# Designing a nanobody against a Ponticaulis response regulator

The target is a response regulator from Ponticaulis, possibly a single domain of it: MTVNACLLIVDDDSFDTRFISNAIRKADDSIQLEFARDGADAIKRLEDGPRPKIILTDLNMPRMNGHELIRRLRDHKDWKKIPTIVLSTSTDQKDVDLSYEFHANAYLSKPDNLSGYDEIGAFIKSFWLEHVRLPS

The starting nanobody, numbered sequentially along its chain: QVQLQESGGGLVQAGGSLRLSCAASGYTVSTGSTGWYRQAPGKEREFVAAITKGGRKKYADSVKGRFTISRDNAKNTVYLQMNSLKPEDTAVYYCAADTGSRYGGFYWGQGTQVTVSS

Predicted complex (target, then binder):
Amino acid sequence: MTVNACLLIVDDDSFDTRFISNAIRKADDSIQLEFARDGADAIKRLEDGPRPKIILTDLNMPRMNGHELIRRLRDHKDWKKIPTIVLSTSTDQKDVDLSYEFHANAYLSKPDNLSGYDEIGAFIKSFWLEHVRLPS
Amino acid sequence: QVQLQESGGGLVQAGGSLRLSCAASGYTVSTGSTGWYRQAPGKEREFVAAITKGGRKKYADSVKGRFTISRDNAKNTVYLQMNSLKPEDTAVYYCAADTGSRYGGFYWGQGTQVTVSS
Repeated sequence: MTVNACLLIVDDDSFDTRFISNAIRKADDSIQLEFARDGADAIKRLEDGPRPKIILTDLNMPRMNGHELIRRLRDHKDWKKIPTIVLSTSTDQKDVDLSYEFHANAYLSKPDNLSGYDEIGAFIKSFWLEHVRLPS
Repeated sequence: QVQLQESGGGLVQAGGSLRLSCAASGYTVSTGSTGWYRQAPGKEREFVAAITKGGRKKYADSVKGRFTISRDNAKNTVYLQMNSLKPEDTAVYYCAADTGSRYGGFYWGQGTQVTVSS
């Protein structure tokens, strides 16, 4: 059985990437994490490697932002089913609404502190990885 | 060449205050993410505070409400105002700047010692 990347994290900020990756590893250090710095990098990773089970993406990124990434995923025959969760600093309702219009599965706000990230890490483990039936 | 020079450390009594500075050269703080980590003897380096390129601020839970990060873009400098200091804040404080590399990572300063006496 081939072990695929469990979670692809798409974010252009190293502090935020470190916060969320540490939180997920704290919840379960067996979870496989892969990283991309923007939507274009994420697309290249999807073309070149095995499909992740879940994508966690920021919105504001260079080259290809998170909304464009989600649109590309949903238009793709092989990637359209990948659960995609937005993790963004934006609380603007327009960003939220546009994300759901492009069929994001959830929209989460980046917290101001590390315990908020720990809660998100625990939530991703318990809800998305333990209870949700993920597409094949 | 990126250089991060910390200053402002020292010895202070519990309850006191210090302001750390991180002066950057070869790196523009207004277009990058910069922050502070600290390392006490025998412990791993731990996150303290960061200010992102968009100006958003993040804090470790142990310092939230007591520490304030800020930056002065004209001086290309990031500050950490540390109030209500406790002995457990004793550590070497390092400035960290996001490299912007595809693989992530930070440029690091040499560190400045903060010692809080009880």

All structures and binding outcomes here are computed predictions, not measurements.

## Trial 1: G35F/K58R

The predicted effect of G35F/K58R is strongly negative, and the starting design remains the baseline. There, binder Gly35 in CDR1 grazes target Phe15. Binder Lys58 in CDR2 forms a salt bridge with target Asp16, rests against Phe19 and Asp112, and hydrogen-bonds to Tyr117.

The variant has no reliable docked structure, so its contacts cannot be read. Arginine keeps lysine's charge, whereas phenylalanine puts a ring where there was no side chain. Crowding near target Phe15 is a plausible cause, but the changes are not tested separately.

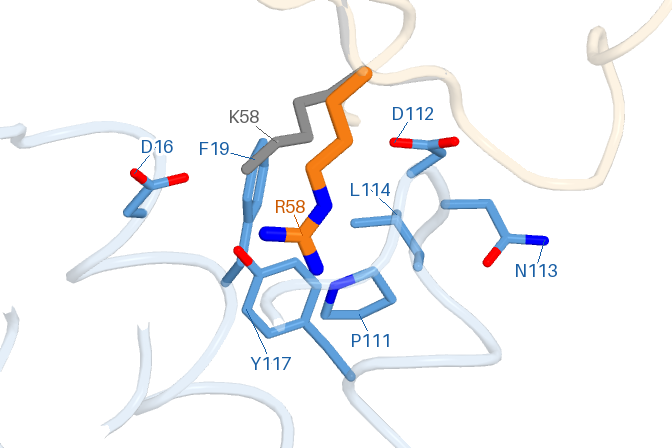
K58R, with the variant laid onto the earlier pose, shows the old side chain in gray, the new in orange, and target residues including Asp16, Phe19 and Asp112 in blue. Throughout, dashed lines are the polar contacts of just the one model drawn; the text goes by what most predictions agree on, which may be fewer bonds.

## Trial 2: G105S

G105S leaves predicted binding about the same and is not kept. Binder Gly105 in CDR3 only brushes target Ser14, and serine brushes Ser14 and Arg18. Nearby, binder Tyr103 comes to rest on target Phe35, and the backbone of binder Gly104 hydrogen-bonds to target Arg18. New contacts, then, need not bring a predicted gain.

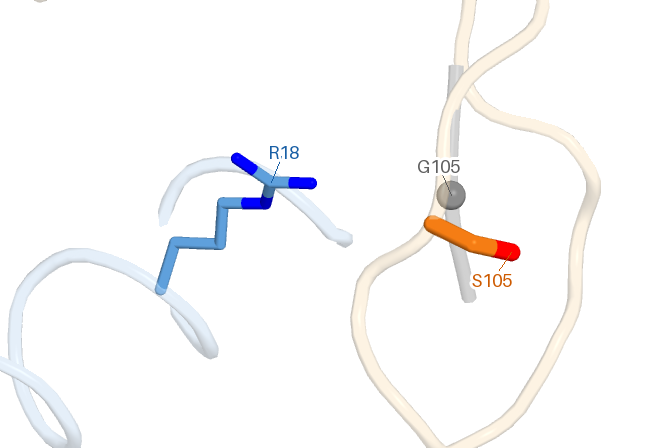
G105S is shown beside target Arg18.

## Trial 3: K57T/K58R

With K57T/K58R, the nanobody is predicted to bind more tightly, and this becomes the baseline. Binder Lys57 in CDR2 has only a glancing contact with target Asp112, and threonine has no consistent contact. Binder Arg58 retains the salt bridge to target Asp16 and the packing against Phe19 and Asp112, without the hydrogen bond to Tyr117.

Arginine's broad, charged tip suits an acidic surface, but the contacts do not explain the gain, and neither change can claim it alone. Since Arg58 is tolerated here, G35F becomes the likelier cause of the loss in trial 1.

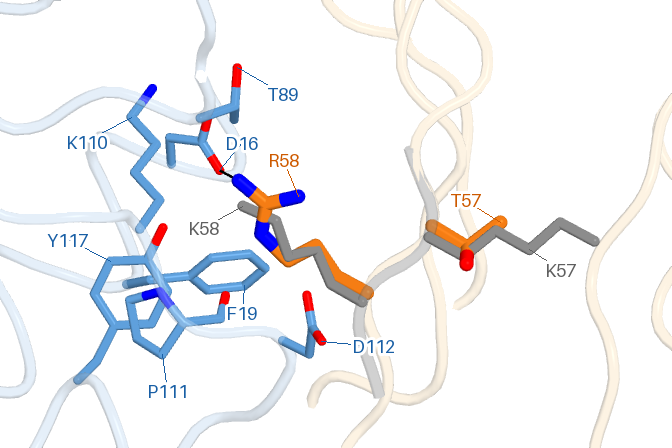
K57T/K58R is shown with target residues including Asp16, Phe19 and Asp112.

## Trial 4: G35K/Y59R/A96I

The G35K/Y59R/A96I variant is predicted to bind far more weakly and is set aside. In the baseline, binder Gly35 and Ala96, the latter in CDR3, both lie at the edge of contact with target Phe15. Binder Tyr59 in CDR2 makes a backbone-to-backbone hydrogen bond with target Asp112.

No dependable pose emerges for the variant. Lysine and isoleucine may take up room that the target's Phe15 ring needs, with lysine also bringing charge to a nonpolar spot. A contribution from Y59R cannot be excluded.

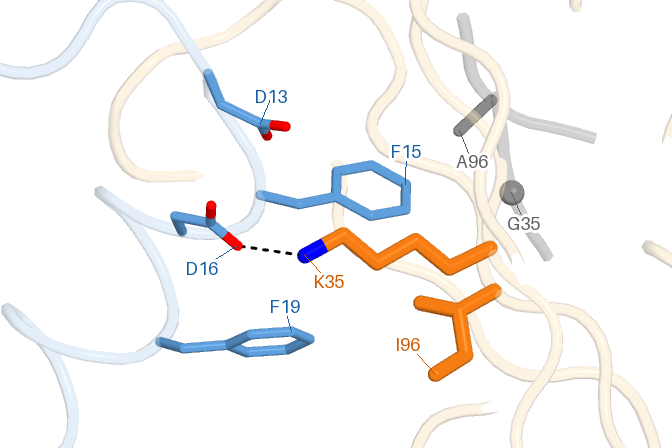
G35K and A96I are shown near target Asp13, Phe15, Asp16 and Phe19.

## Trial 5: G35S/S101D/R102Y

G35S/S101D/R102Y has a large negative predicted effect, so the baseline stands. Binder Ser35 now presses on target Phe15, while binder Tyr37 loses its contact with that ring. In CDR3, Ser101's backbone hydrogen bond to target Arg37 disappears with aspartate, and Tyr102 packs against Arg37 where arginine only skimmed it.

Binder Asp98 also loses its hydrogen bond to the backbone of target Ser14, and binder Thr52 and Arg58 gain packing on target Asp13 and Pro111, respectively. Even serine at position 35 may disturb how Phe15 sits, though the CDR3 changes could also be responsible.

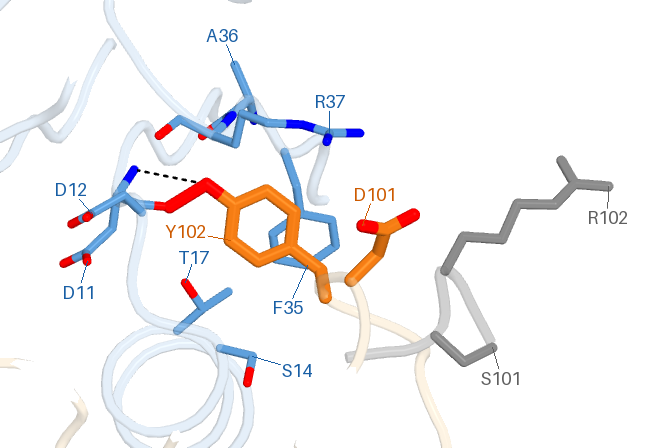
S101D and R102Y, with the old binder laid onto the new pose, appear near target Phe35, Ala36 and Arg37.

## Trial 6: T52S

The predicted effect of T52S is positive, and it joins the baseline. This CDR2 change removes a methyl group and keeps the hydroxyl. Both threonine and serine make only marginal contact with target Asp13.

Elsewhere, binder Arg56 approaches target Lys110, and binder Arg102 settles against target Arg63. These like-charge pairings do not explain an improvement. The gain belongs to T52S, perhaps because the smaller side chain lets the loop sit more comfortably.

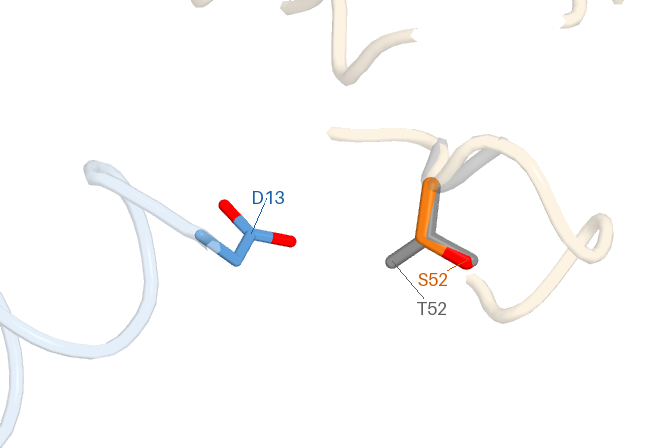
T52S is shown next to target Asp13.

## Trial 7: S52P/D98K/F106Y

Predicted binding is much weaker with S52P/D98K/F106Y, which is dropped. In the baseline, binder Ser52 grazes target Asp13. Binder Asp98 in CDR3, although close to the like-charged Asp13, hydrogen-bonds to target Ser14, including its backbone, and forms a salt bridge with Arg37. Binder Phe106, also in CDR3, lies against target Ser14, Phe15 and Arg18.

The variant cannot be placed with confidence. Lysine reverses the charge facing target Arg37, proline constrains CDR2, and tyrosine adds a hydroxyl to a packed ring. Any of these could contribute.

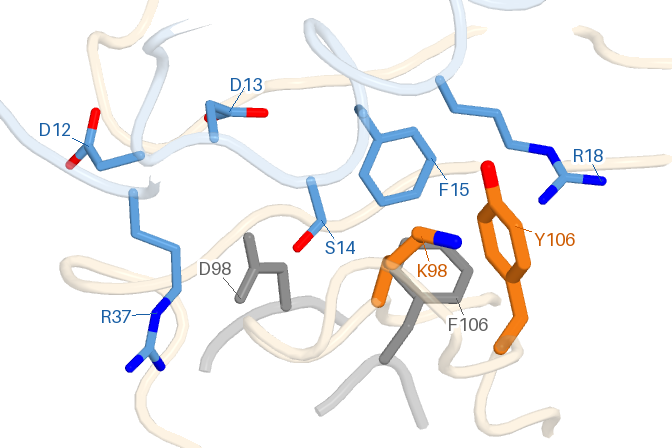
D98K and F106Y are shown with target residues including Ser14, Phe15, Arg18 and Arg37.

## Trial 8: D98L

D98L alone has a strongly negative predicted effect and is not carried forward. Leucine packs against target Ser14, Phe15 and Arg18, and removes the like-charge pairing with Asp13. However, it gives up aspartate's hydrogen bonds to Ser14 and its salt bridge to Arg37. Binder Arg102 also loses its salt bridge to target Asp41 and its contact with Arg63.

The inference is that position 98 needs a hydrogen-bond acceptor more than extra nonpolar surface. That also fits trial 7, since lysine cannot fill this role either.

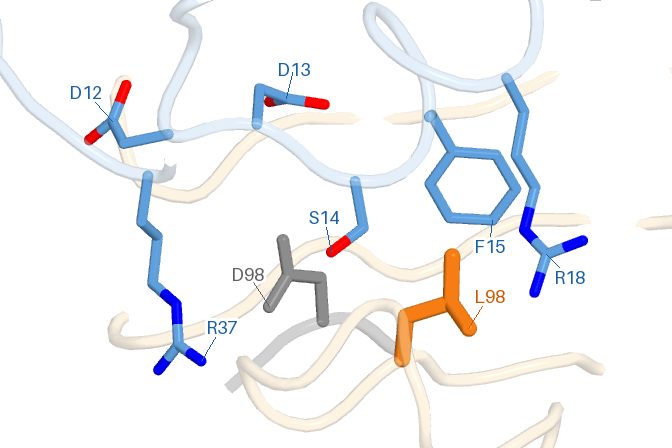
D98L is shown among target residues including Asp13, Ser14, Phe15, Arg18 and Arg37.

## Trial 9: G105S

On the current baseline, the predicted effect of G105S is neutral, and it is not adopted. Neither glycine nor serine at this CDR3 position stays in contact with the target. Binder Arg102 moves away from target Arg63 with no evident consequence. As in trial 2, a small polar side chain appears to be tolerated at this peripheral site.

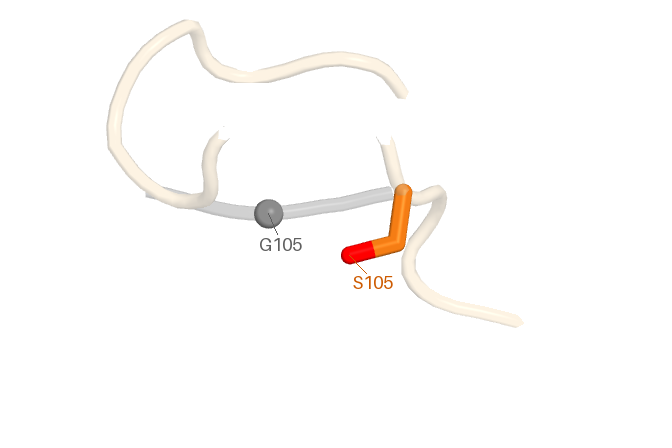
G105S is shown with the old binder laid onto the new pose and no target residue near enough to draw.

## Trial 10: S52D/R58I

S52D/R58I is predicted to bind about as well as the baseline, which is retained. Binder Asp52 puts a negative charge near target Asp13, which serine only brushed. Binder Ile58 gives up arginine's salt bridges to target Asp13 and Asp16, but keeps the packing on Phe19 and Asp112 and extends it to Asn113 and Tyr117.

Added packing may make up for the poorer electrostatics. At least in this combination, position 58 can do without a positive charge.

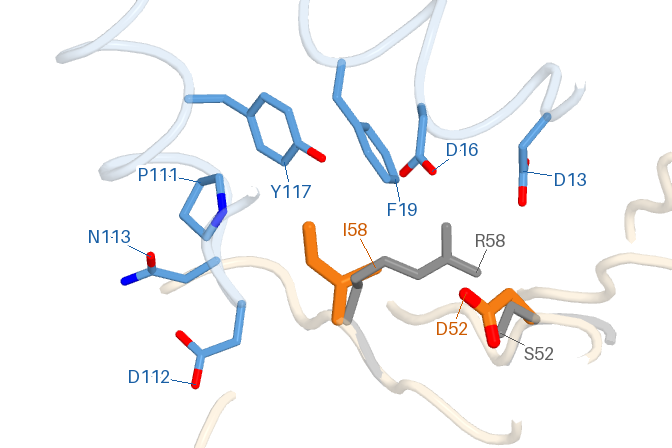
S52D/R58I is shown with target residues including Asp13, Asp16, Phe19 and Tyr117.

## Trial 11: S33R/R58I

The nanobody carrying S33R/R58I is predicted to bind far more weakly, and the baseline is unchanged. Binder Ser33 in CDR1 hydrogen-bonds to target Asp13 and packs on Phe15. Arginine there forms salt bridges with target Asp12 and Asp13 and lies against Asp13 and Phe15. Binder Ile58 trades salt bridges for packing as in trial 10.

Meanwhile, binder Tyr37 loses contact with target Phe15, and binder Phe106 with target Ser14. Because Ile58 was tolerated alongside Asp52, suspicion falls on Arg33, whose bulk may displace its neighbors despite the attractive charge pairing.

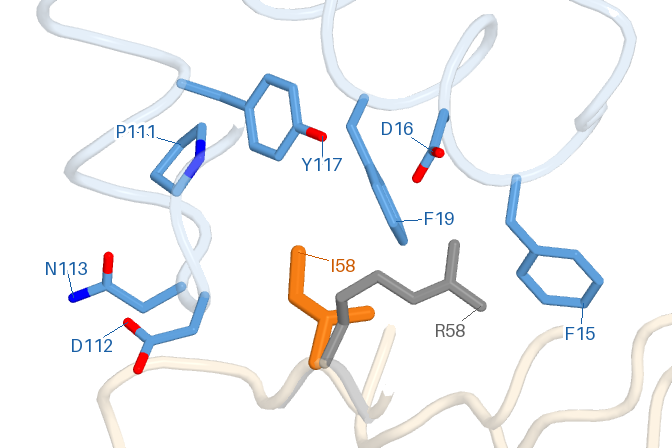
R58I is shown with target residues including Asp16, Phe19, Asn113 and Tyr117.

## Trial 12: R56N/G100P/G105S

R56N/G100P/G105S has a positive predicted effect and forms the new baseline. In CDR2, binder Arg56 has a salt bridge to target Asp16 and hydrogen bonds to Tyr117 and the Pro111 backbone, but lies against the like-charged Lys110. Asparagine keeps only the packing on target Thr89.

In CDR3, Pro100 makes a backbone hydrogen bond to target Arg37, which glycine merely grazed, and Ser105 brushes target Arg18. Binder Tyr103 gains packing on target Asp12 and a hydrogen bond to the Asp11 backbone, while binder Asp98 reaches target Phe15. The salt bridges from binder Asp98 to target Arg37 and from binder Arg102 to target Asp41 are lost.

Less charge repulsion and a stiffer CDR3 are both plausible explanations. G105S was neutral alone, but no single change can be given the credit.

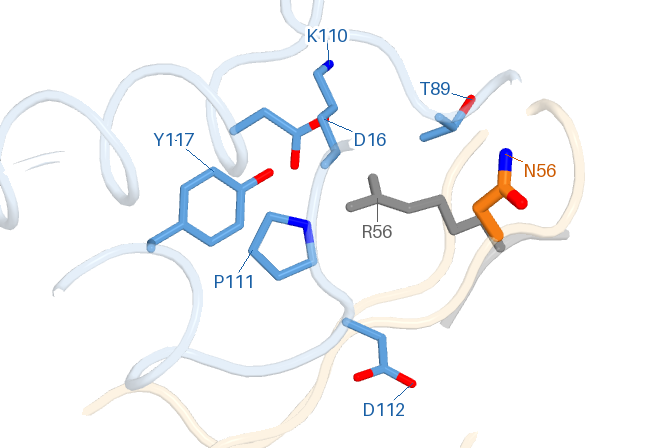
R56N is shown with target residues including Asp16, Thr89, Lys110 and Tyr117.

## Trial 13: S33P/T34A/F106H

The predicted effect of S33P/T34A/F106H is negative, and the changes are discarded. In CDR1, Pro33 packs on target Asp13 and Phe15 but cannot make serine's hydrogen bond to Asp13. Binder Ala34, like threonine, only skims target Phe15.

Binder His106 hydrogen-bonds to target Ser14 and Arg18, keeping the packing on Ser14 and Phe15 but not on Arg18. Binder Phe47 and Asp98 both lose contact with target Phe15. A looser enclosure of that ring may outweigh the new polar contacts.

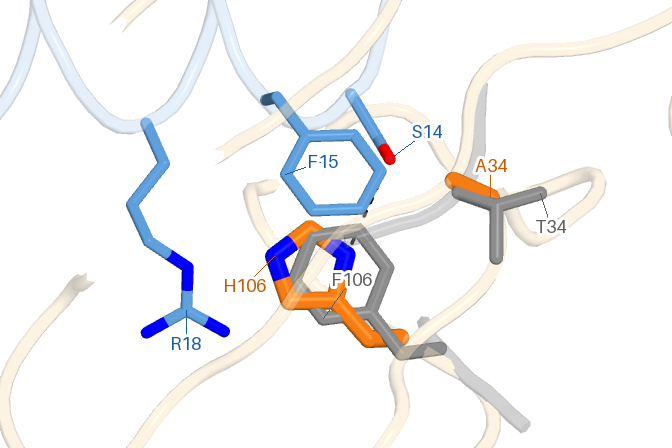
T34A and F106H are shown near target Ser14, Phe15 and Arg18.

## Trial 14: T57D

T57D makes no appreciable difference to predicted binding and is not kept. Threonine and aspartate at this CDR2 position both have only a glancing contact with target Asp112, though binder Arg58 stops packing on that residue. Tolerance of a negative charge here suggests that side chain 57 lies largely outside the interface.

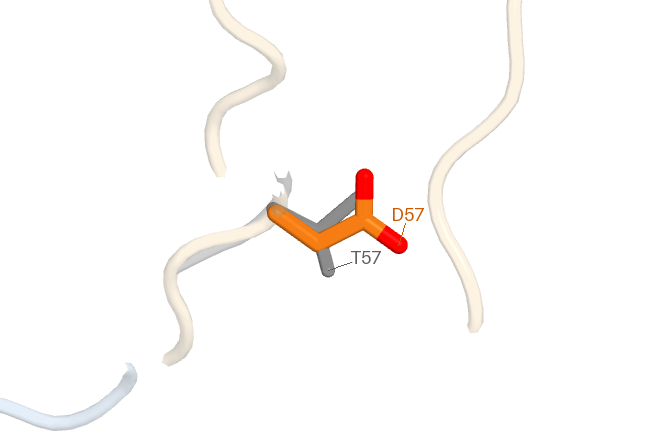
T57D is shown with no target residue close enough to draw.

## Trial 15: R58Y/S105L

For R58Y/S105L the predicted effect is strongly negative, so the baseline holds. Binder Tyr58 packs on target Phe19, Asp112, Asn113 and Tyr117, without arginine's salt bridges to Asp13 and Asp16. Binder Leu105 loses serine's light contact with target Arg18.

Several neighboring contacts also go: binder Asn56 with target Thr89, binder Tyr59 with the target Asp112 backbone, and binder Asp61 with target Asn113. Lost charge alone is an unlikely explanation, given Ile58 in trial 10. The larger, rigid ring may push this edge of the interface apart, although Leu105 could share the blame.

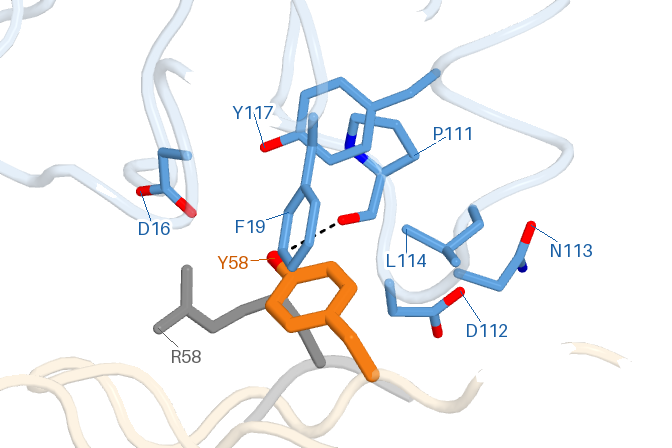
R58Y is shown with target residues including Asp16, Phe19, Asp112, Asn113 and Tyr117.

## Trial 16: S52T/S105A/F106Q

S52T/S105A/F106Q is predicted to bind much more weakly and is not adopted. Binder Thr52 packs on target Asp13, reversing the favorable change of trial 6, and binder Ala105 makes no lasting contact. Binder Gln106 keeps the packing on target Arg18 but loses Ser14 and Phe15.

Binder Asp98 gains a salt bridge to target Arg18 while losing its hydrogen bond to the Ser14 backbone, and binder Arg58 loses its salt bridge to target Asp13. A flexible polar side chain probably covers target Phe15 poorly compared with an aromatic ring, but F106Q is not isolated here.

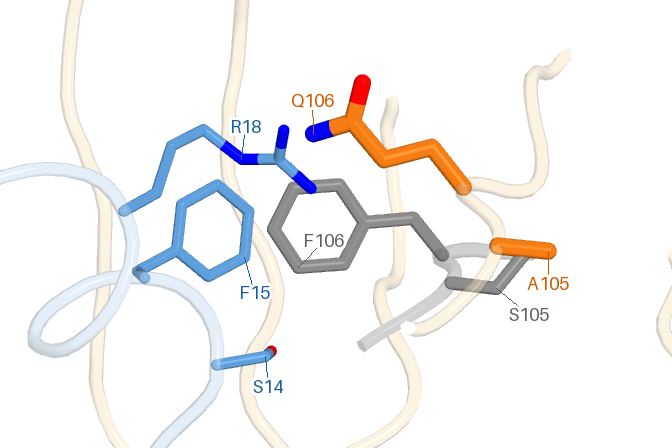
S105A and F106Q are shown near target Ser14, Phe15 and Arg18.

## Trial 17: P100Q/Y103Q

With P100Q/Y103Q, predicted binding is essentially unchanged, and the baseline is kept. Binder Gln100 preserves the backbone hydrogen bond to target Arg37, so that bond does not require proline. Binder Gln103 gives up tyrosine's hydrogen bond to the target Asp11 backbone and its packing on Asp12, Ala36 and Arg37. Binder Asp98 also leaves target Phe15.

These losses carry little predicted cost, suggesting that this part of CDR3 contributes less than its contacts imply.

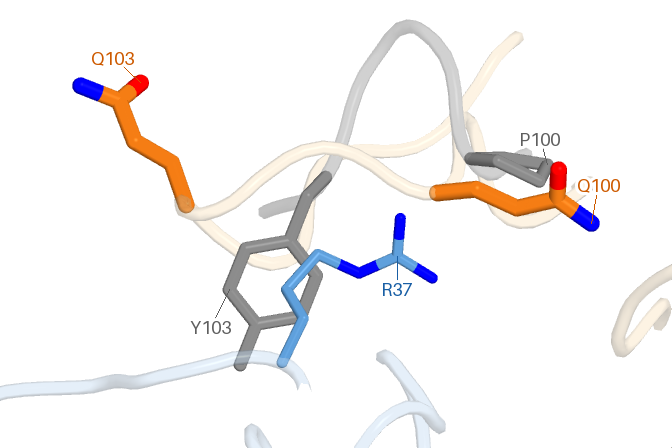
P100Q/Y103Q, with the old binder laid onto the new pose, is shown beside target Arg37.

## The resulting design and the target's preferences

The best design is the baseline from trial 12, carrying T52S/R56N/K57T/K58R/G100P/G105S. It is predicted to bind far more tightly than the starting nanobody, with a confidently modelled interface.

Its sequence is: QVQLQESGGGLVQAGGSLRLSCAASGYTVSTGSTGWYRQAPGKEREFVAAISKGGNTRYADSVKGRFTISRDNAKNTVYLQMNSLKPEDTAVYYCAADTPSRYGSFYWGQGTQVTVSS

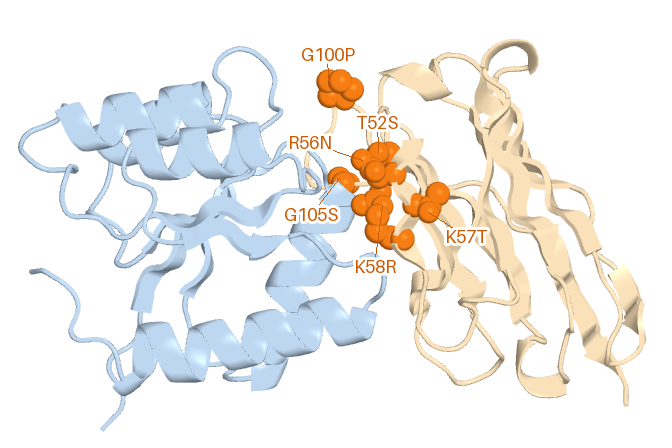
The final complex shows the target in pale blue, the binder in pale orange, and side chains that differ from the start as orange spheres.

The predictions favor a close fit around target Phe15, supplied by binder Ser33, Ala50 and the aromatic Tyr37, Phe47 and Phe106. Phe47 also covers target Phe19 and Leu114. Every variant replacing binder Ser33, Gly35 or Phe106 fares worse, though always with other changes present. This argues for a small hydrogen-bond donor at 33, glycine at 35 and a nonpolar ring at 106.

Around that center, the predictions favor specific polar contacts. Binder Asp98 hydrogen-bonds to target Ser14, and replacing it with leucine is enough to cause a large predicted loss. Binder Lys53 pairs with target Asp12, and binder Arg58 with target Asp13 and Asp16, although isoleucine can serve at 58 in at least one setting. At the edge, the binder's Tyr59 backbone and Lys64 engage target Asp112, and binder Asp61 bonds to target Asn113 and Ser115. Serine is preferred to threonine at binder position 52, and asparagine at 56 belongs to a favorable combination, while 57, 100, 103 and 105 tolerate some variation.

The predictions weigh against extra bulk beside target Phe15, a nonpolar or positive side chain at binder position 98, and probably a large ring at 58. They favor keeping the existing fit over adding contacts that disturb it.